# Fitting a minibinder to an AbiEii/AbiGii family nucleotidyl transferase

A phenylalanine sits amid leucines, an isoleucine and a proline on one face of the target, a nucleotidyl transferase AbiEii/AbiGii toxin family protein from Spirochaetota. Acidic side chains border this hydrophobic patch. Every structure and outcome here is computed, and none rests on a binding measurement.

Target sequence, possibly one domain of the protein: MDFKQVLSLFIIDLNNHKIDYGLIGGFAMGLLGLNRSTVDLDFLINIDDISKVKNFLINIGYELLYESENVLQFVSPLSDFGEIDIIVAKREISLTMLKNIQKFTILNNSVEINVLSPEDIIGLKLQAIKNDKEREVIDLNDIKFLIKNHRLNLDKIKEYAKILNMKSYIDTIIEDVHNEN

Starting minibinder, 63 residues: NEFVERYASRDDEAREAANRAYNMLLFIKESGMPISDDEVYRALLRIVGSEDDARFLLRLYLR

Computed backbone of the complex, before any changes:
């Protein structure tokens, strides 16, 4: 409730400045039907817009905890405002994900929010699992949920897995979801 | 204006921190979230680094 108001103010600012973004992570999973508690926001943002977003967050009191060429992490000194994590979209694959966003509305259709497609969210989660196996505890369940509860383009998901050398991994996941009915 | 008068003669770092803190206070009010006075104070102190400045800004916020 209150978190959605903070999210709404931030999203309105992103939209007004025509920031090229897509929501990912736990809140995006919530909009896609897997409800879980989170005060954190995760975004994929075009590298060309990173300076604008960074300046805005710092100007409203967020603290930059970590920055690399691929990731920025911000935390508010107010515990209820949570963390904002940004993945930088700079390669063709991730920039293409920003072209395939899905639009949702929140706050009684008053605020439009850009969300990555479920297929692209799965692609990011496969990459996260490859980079850090401890991510599998949560990300595997998220992938299974999306495959089970959405009509997805499985060829696109398999293409991501092929690129990551995870084809057998994704084939096992798809089979597991099928056997669970 | 009391904010402008206080920070007009301060160095750039102090003014920039005060502006960030002031913007955070506006964002809190616009959000409508019920944040305790103690938490607002601690957040102000973290941004401005000075108890005198944090108490001043808290006083403006509570007004």
């Amino acid at each position: 409730m209150d978190f959605k108001q903070v999210l709404s103010l931030f999203i309105i600012d992103l939209n007004n400045h025509k920031i090229d973004y897509g929501l990912i992570g736990g809140f995006a999973m919530g909009l896609l039907g897997l409800n879980r508690s989170t005060v954190d926001l995760d975004f994929l943002i075009n590298i060309d817009d990173i300076s604008k977003v960074k300046n805005f967050l710092i100007n409203i009191g967020y603290e930059l905890l970590y920055e690399s060429e691929n990731v920025l992490q911000f935390v508010s000194p107010l515990s209820d405002f949570g963390e904002i994590d940004i993945i930088v979209a700079k390669r063709e694959i991730s920039l293409t994900m920003l072209k395939n966003i899905q639009k949702f509305t929140i706050l009684n259709n008053s605020v439009e929010i850009n969300v990555l497609s479920p297929e692209d969210i799965i692609g990011l989660k496969l990459q996260a699992i490859k980079n850090d196996k401890e991510r599998e505890v949560i990300d595997l369940n998220d992938i299974k949920f999306l495959i089970k509860n959405h009509r997805l383009n499985l060829d696109k998901i398999k293409e991501y897995a092929k690129i990551l050398n995870m084809k057998s991994y994704i084939d096992t996941i798809i089979e597991d979801v099928h056997n669970e009915n | 204006n009391e904010f402008v008068e206080r920070y007009a003669s301060r160095d750039d770092e102090a003014r920039e921190a005060a502006n960030r803190a002031y913007n955070m206070l506006l964002f809190i009010k616009e959000s409508g979230m019920p944040i305790s006075d103690d938490e607002v104070y601690r957040a102000l102190l973290r941004i401005v680094g000075s108890e005198d400045d944090a108490r001043f800004l808290l006083r403006l916020y509570l007004r």

That phenylalanine is target Phe81. The binder's second helix lies against it and against target Val6, Leu9 and Ile60, while the third helix meets target Pro77, Leu78 and Glu63. Each step changes binder residues in the running best, initially the starting design, and is compared with it.

## Step 1: p.Asn23Gln, p.Gly32Tyr, p.Ala43Phe

Binder Asn23, in the second helix, rests on target Asn59. Gly32, in the following loop, has no lasting contact, and Ala43, in the third helix, lies against target Pro77 and Leu78.

The trio is disfavored by the calculation and dropped. No reliable bound arrangement emerges. All three side chains grow, so crowding is plausible, but none can be singled out.

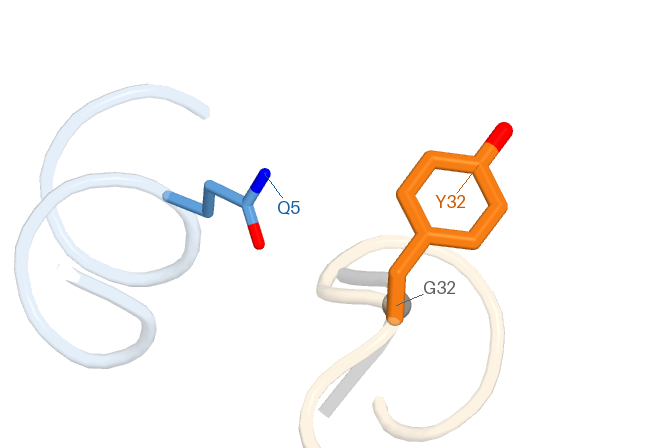
Binder p.Gly32Tyr near target Gln5, overlaid on the earlier pose, with the old side chain gray, the new one orange and target residues blue. Only one of the repeated predictions is pictured each time, with dashes for its possible hydrogen bonds; the text follows the consensus of the predictions, so the two can differ.

## Step 2: p.Ala43Leu

Leucine replaces the methyl group with which binder Ala43 touches target Pro77 and Leu78.

Predicted binding is far worse, and the starting design stays. The binder finds no convincing placement. Leucine suits these neighbors chemically, so the likely problem is space: the helix may sit too close to the target loop for a larger side chain.

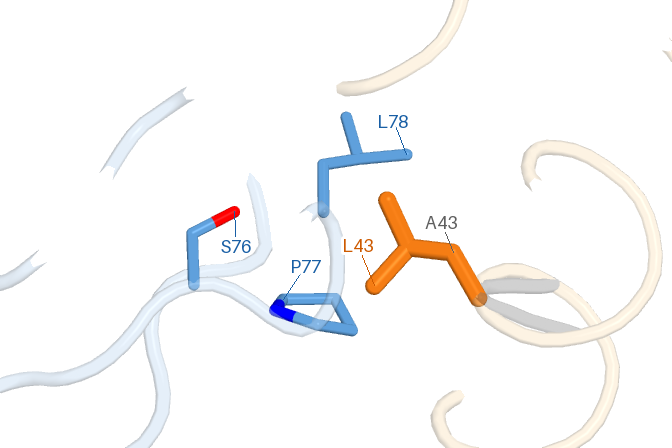
Binder p.Ala43Leu overlaid on the earlier pose, beside target Ser76, Pro77 and Leu78.

## Step 3: p.Glu30Phe, p.Gly32Ala

Binder Glu30, late in the second helix, leans on target Leu9, while Gly32 has no regular partner.

The calculation strongly disfavors the pair, which is discarded. The binding geometry becomes uncertain. A rigid ring may fit poorly beside Leu9, or the loop may need a backbone shape that glycine adopts more easily than alanine.

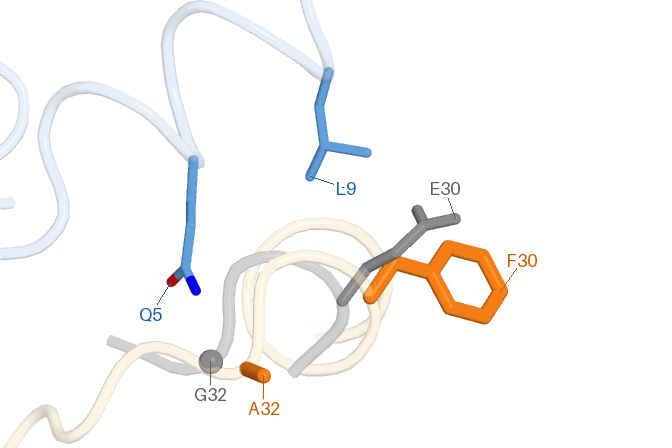
Binder p.Glu30Phe and p.Gly32Ala with target Gln5 and Leu9.

## Step 4: p.Ile28Phe

From the second helix, binder Ile28 reaches both Leu78 and Phe81 of the target.

This variant is predicted to bind worse and is set aside. With no trustworthy model of its complex, we can only infer that the ring is too bulky for this part of the patch.

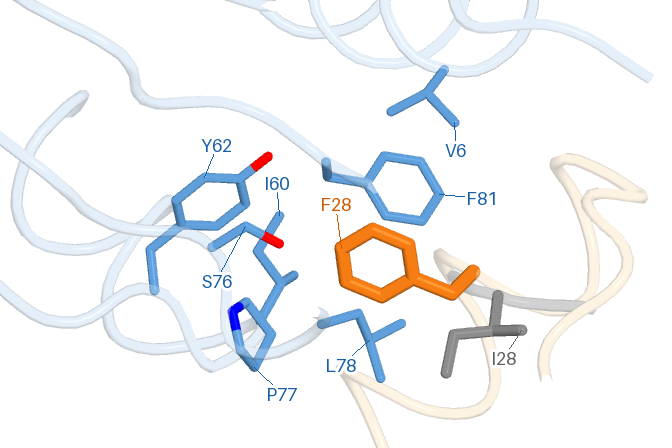
Binder p.Ile28Phe among target residues including Ile60, Leu78 and Phe81.

## Step 5: p.Met33Leu

Binder Met33 extends from the loop to target Asp2, Val6, Asp80 and Phe81.

The calculation shows no real preference, so methionine stays. Leu33 keeps these partners except Asp80, and binder Asn23 gains contact with target Ile60. A similarly sized hydrophobic residue apparently does much the same job.

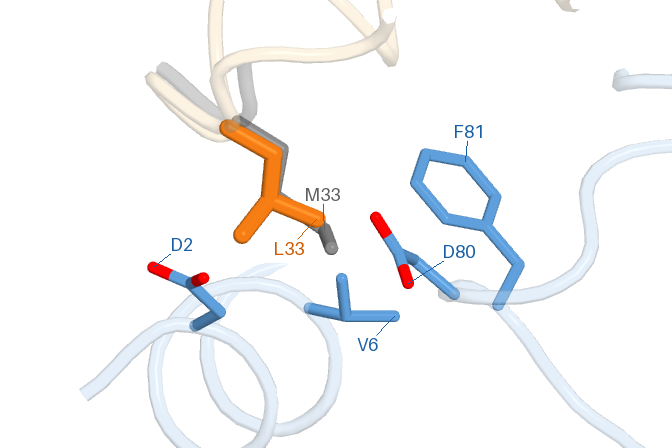
Binder p.Met33Leu with target Asp2, Val6, Asp80 and Phe81.

## Step 6: p.Phe27Tyr, p.Ile28Val

In the second helix, binder Phe27 nestles among target Val6, Leu9, Ile60 and Phe81. Its neighbor Ile28 touches target Leu78 and Phe81.

The pair is favored by the calculation and becomes the running best. Tyr27 trades Val6 for target Phe56 and hydrogen-bonds to target Asp13 and the Phe10 backbone. Val28 retains only Phe81, and binder Ile47 now meets target Pro77. The hydroxyl may satisfy the patch's polar edge, or the smaller valine may let the helices settle; their contributions cannot be separated.

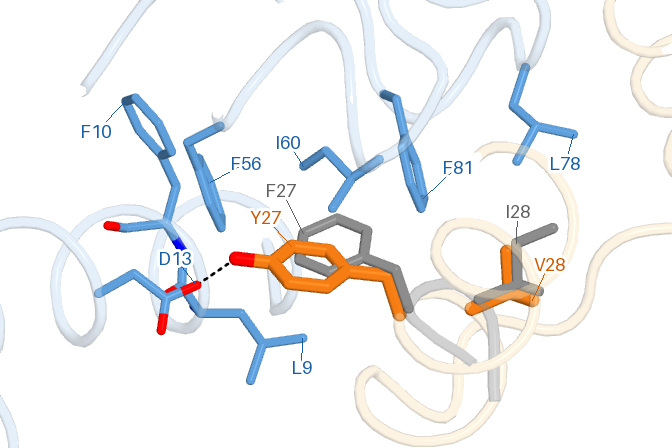
Binder p.Phe27Tyr and p.Ile28Val with target residues including Phe10, Asp13, Ile60 and Phe81.

## Step 7: p.Val40Ala

Binder Val40, in the third helix, only grazes target Leu78.

Alanine is predicted to bind worse, so valine remains. Ala40 has no persistent target contact, although binder Met24 picks up target Pro77. Even a marginal side chain may help to enclose Leu78 or brace the binder's own helices.

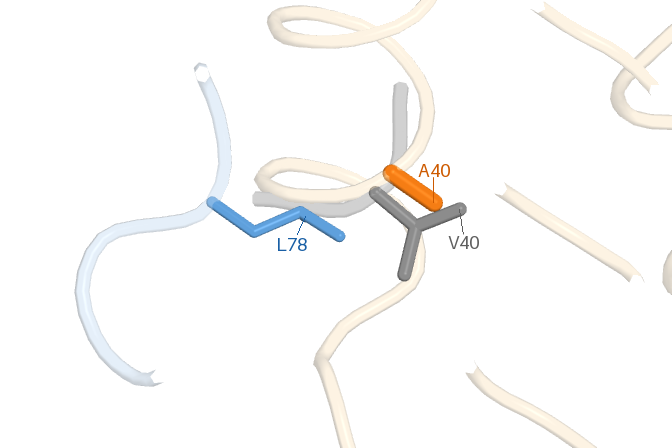
Binder p.Val40Ala beside target Leu78.

## Step 8: p.Met24Trp, p.Glu39Tyr, p.Ala43Leu

Binder Met24, in the second helix, touches target Leu78. So does Glu39, in the third, which also hydrogen-bonds to the side chain and backbone of target Ser79. Ala43 faces target Pro77 and Leu78.

The combination is heavily disfavored by the calculation and goes no further. It yields no dependable pose. Three larger residues probably overcrowd Leu78, though step 2 suggests that Leu43 could be enough by itself.

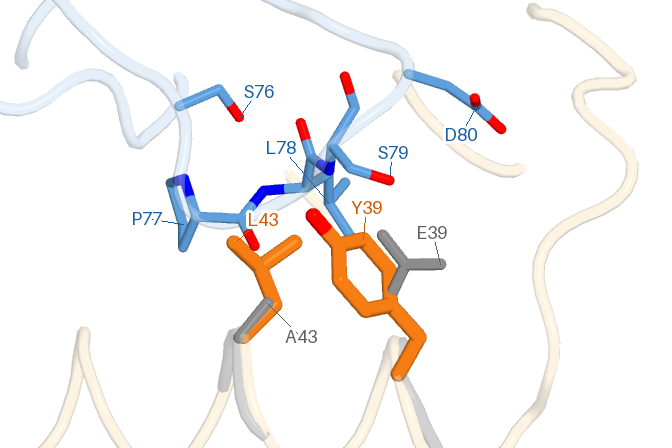
Binder p.Glu39Tyr and p.Ala43Leu overlaid on the earlier pose, against target Ser76 through Asp80.

## Step 9: p.Glu30Ile, p.Arg46Lys

Binder Glu30 rests on target Leu9. Arg46, in the third helix, forms a salt bridge with target Glu63 and lies against Pro77.

Predicted binding worsens, and neither change is kept. Ile30 preserves the Leu9 contact, but Lys46 loses the bridge and only brushes Pro77. Lysine keeps the charge without arginine's reach or broad hydrogen-bonding group. That is a likely cost, although Ile30 may contribute.

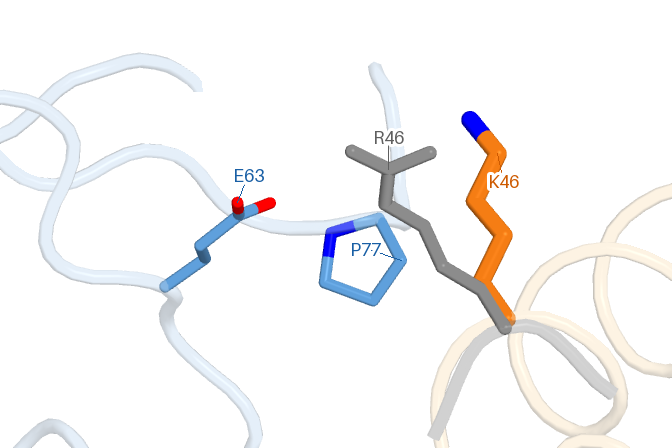
Binder p.Arg46Lys with target Glu63 and Pro77.

## Step 10: p.Glu30Arg

This change reverses the charge of binder Glu30, whose side chain lies along target Leu9.

The variant is predicted to bind better and takes over as the running best. Arg30 still covers Leu9 and adds a salt bridge to target Asp13. Binder Met33 gains target Gln5, while Tyr27 gives up its Asp13 hydrogen bond and its Phe56 contact. Arginine probably suits this border because its hydrocarbon stem can lie on leucine while its tip pairs with the acid.

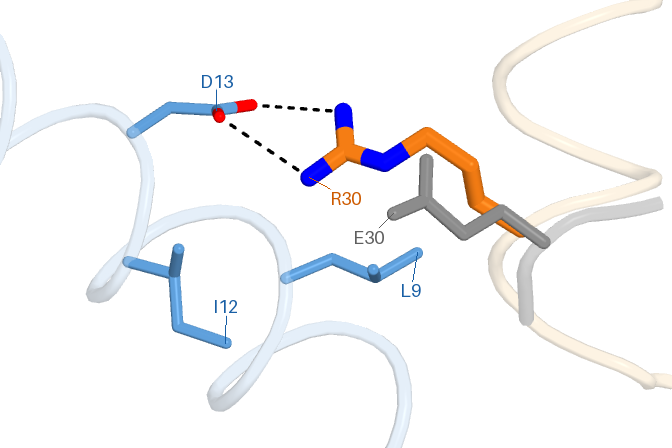
Binder p.Glu30Arg with target Leu9, Ile12 and Asp13.

## Step 11: p.Asp11Ser, p.Val40Ile

Binder Asp11 sits in a loop with no steady partner on the target, and Val40 skims target Leu78.

The prediction is essentially unchanged, and the running best stands. Ser11 likewise makes no lasting contact, and Ile40 still only skims Leu78, so the interface seems to notice little difference.

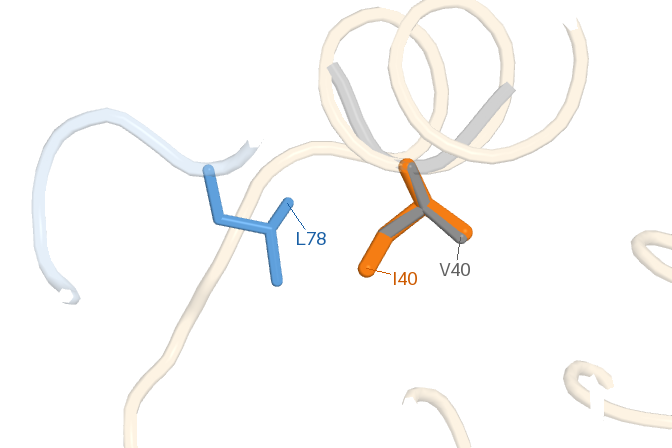
Binder p.Val40Ile next to target Leu78.

## Step 12: p.Ala43Leu

Leucine is tried again where binder Ala43 meets target Pro77 and Leu78, now alongside Tyr27, Val28 and Arg30.

The calculation disfavors it sharply, and alanine is retained. Again the binder cannot be placed with confidence, suggesting that the changes in the second helix have opened no room here.

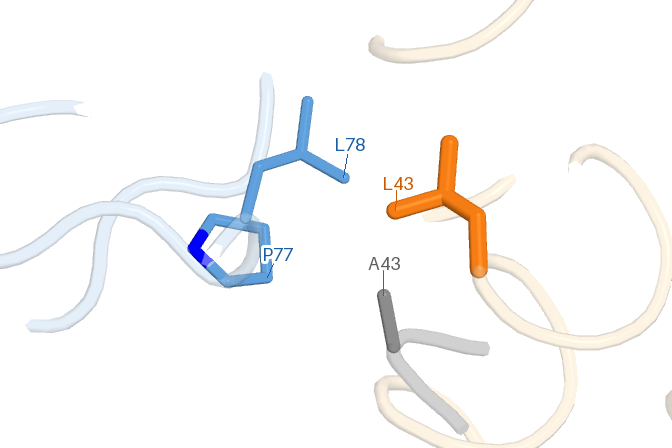
Binder p.Ala43Leu facing target Pro77 and Leu78.

## Step 13: p.Met24Tyr

Binder Met24 spans target Ile60 and Leu78.

With tyrosine, the design is predicted to bind much worse, so Met24 stays. No well-defined complex results. Flexible methionine can presumably thread between these side chains where a rigid ring cannot, which would also fit the tryptophan in step 8.

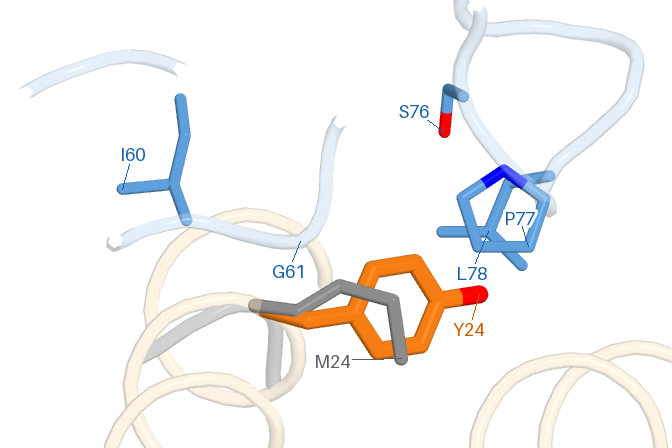
Binder p.Met24Tyr overlaid on the earlier pose, near target Ile60, Gly61, Pro77 and Leu78.

## Step 14: p.Val40Ile

Binder Val40, at the fringe of target Leu78, now becomes isoleucine with no accompanying change.

The calculation rates the two about equally, and valine is kept. Contact with Leu78 remains faint, so the extra carbon appears to be tolerated without adding useful packing in this design.

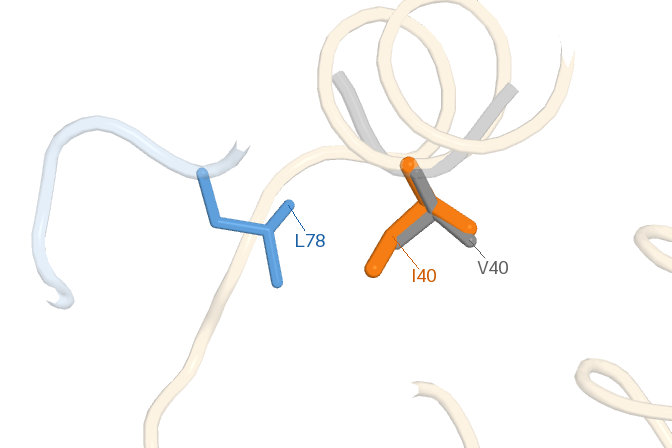
Binder p.Val40Ile alongside target Leu78.

## Step 15: p.Arg20Tyr, p.Ala43Asn, p.Arg46Lys

Binder Arg20, in the second helix, lies over target Ile58 and Asn59. Ala43 touches target Pro77 and Leu78, and Arg46 pairs with target Glu63.

Far worse binding is predicted, and all three are dropped. The pose is too uncertain to read. Asparagine adds bulk and polarity at position 43, and lysine accompanied a lost salt bridge in step 9. Both are suspects, while the effect of Tyr20 is unknown.

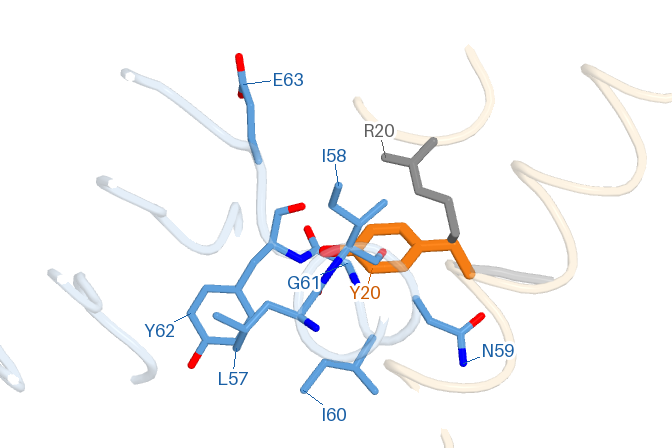
Binder p.Arg20Tyr overlaid on the earlier pose, beside target Leu57 through Glu63.

## Step 16: p.Glu39Trp

Binder Glu39 touches target Leu78 and hydrogen-bonds to Ser79, but also lies near the like charge of target Asp80.

Tryptophan is strongly disfavored by the calculation and is not adopted. No credible docking emerges. Any relief from charge repulsion is probably outweighed by forcing a large ring against the target loop.

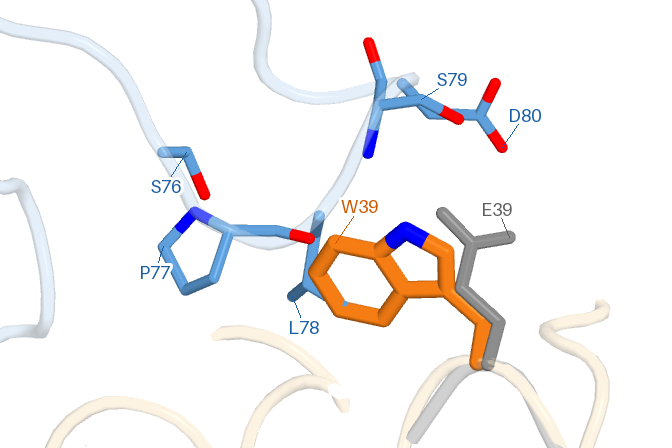
Binder p.Glu39Trp overlaid on the earlier pose, against target Ser76 through Asp80.

## Step 17: p.Met33Ile, p.Glu39Asp, p.Val40Ile

Binder Met33 contacts target Gln5, Val6, Asp80 and Phe81. Glu39 engages target Leu78 and Ser79 close to Asp80, and Val40 grazes Leu78.

Together these changes are predicted to bind better, giving a new running best. Ile40 now sits properly against Leu78. Ile33 keeps only Gln5 and Asp80, and Asp39 loses Leu78 and the Ser79 hydrogen bonds while staying near Asp80. The contacts do not readily explain the gain. Ile40 made no difference alone, so the changes at 33 or 39 presumably matter, perhaps by letting it approach.

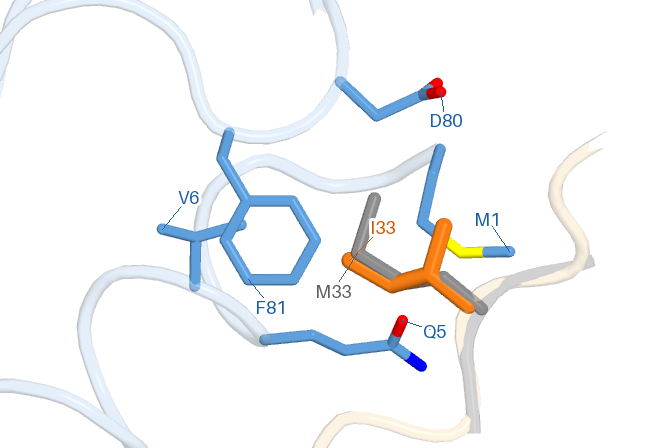
Binder p.Met33Ile with target Met1, Gln5, Val6, Asp80 and Phe81.

## The resulting design

The overall best is the step 17 design, carrying p.Phe27Tyr, p.Ile28Val, p.Glu30Arg, p.Met33Ile, p.Glu39Asp and p.Val40Ile. It is predicted to bind far better than the start, with a confidently modelled interface.

Its sequence: NEFVERYASRDDEAREAANRAYNMLLYVKRSGIPISDDDIYRALLRIVGSEDDARFLLRLYLR

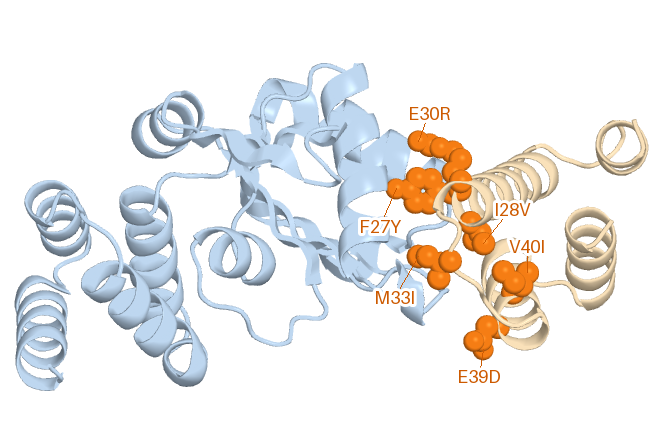
The whole final complex, with the target pale blue, the binder pale orange and side chains that differ from the start as orange spheres.

## What this target wants from a binder

The predictions favor a close hydrophobic fit built mostly from modest side chains. Binder Tyr27 supplies a ring against target Leu9, Ile60 and Phe81, though its hydrogen bonds from step 6 are absent in the final model. Binder Val28, Ser31 and Ile35 also meet Phe81. Flexible Met24 and branched Ile40 flank target Leu78, small Ala43 fits against Leu78 and Pro77, and Ile47 adds to the Pro77 contact.

At the acidic borders, the predictions favor arginine: binder Arg30 for target Asp13, and Arg46 for target Glu63, although the latter was never varied alone. Binder position 33 accepts several aliphatic residues, and position 39 can do without its Ser79 hydrogen bonds, at least alongside Ile33 and Ile40.

The predictions argue against aromatic rings at binder positions 24, 28 and 39, enlarging Ala43, and trimming position 40 to alanine. Around target Leu78, available space appears to matter more than added hydrophobic surface.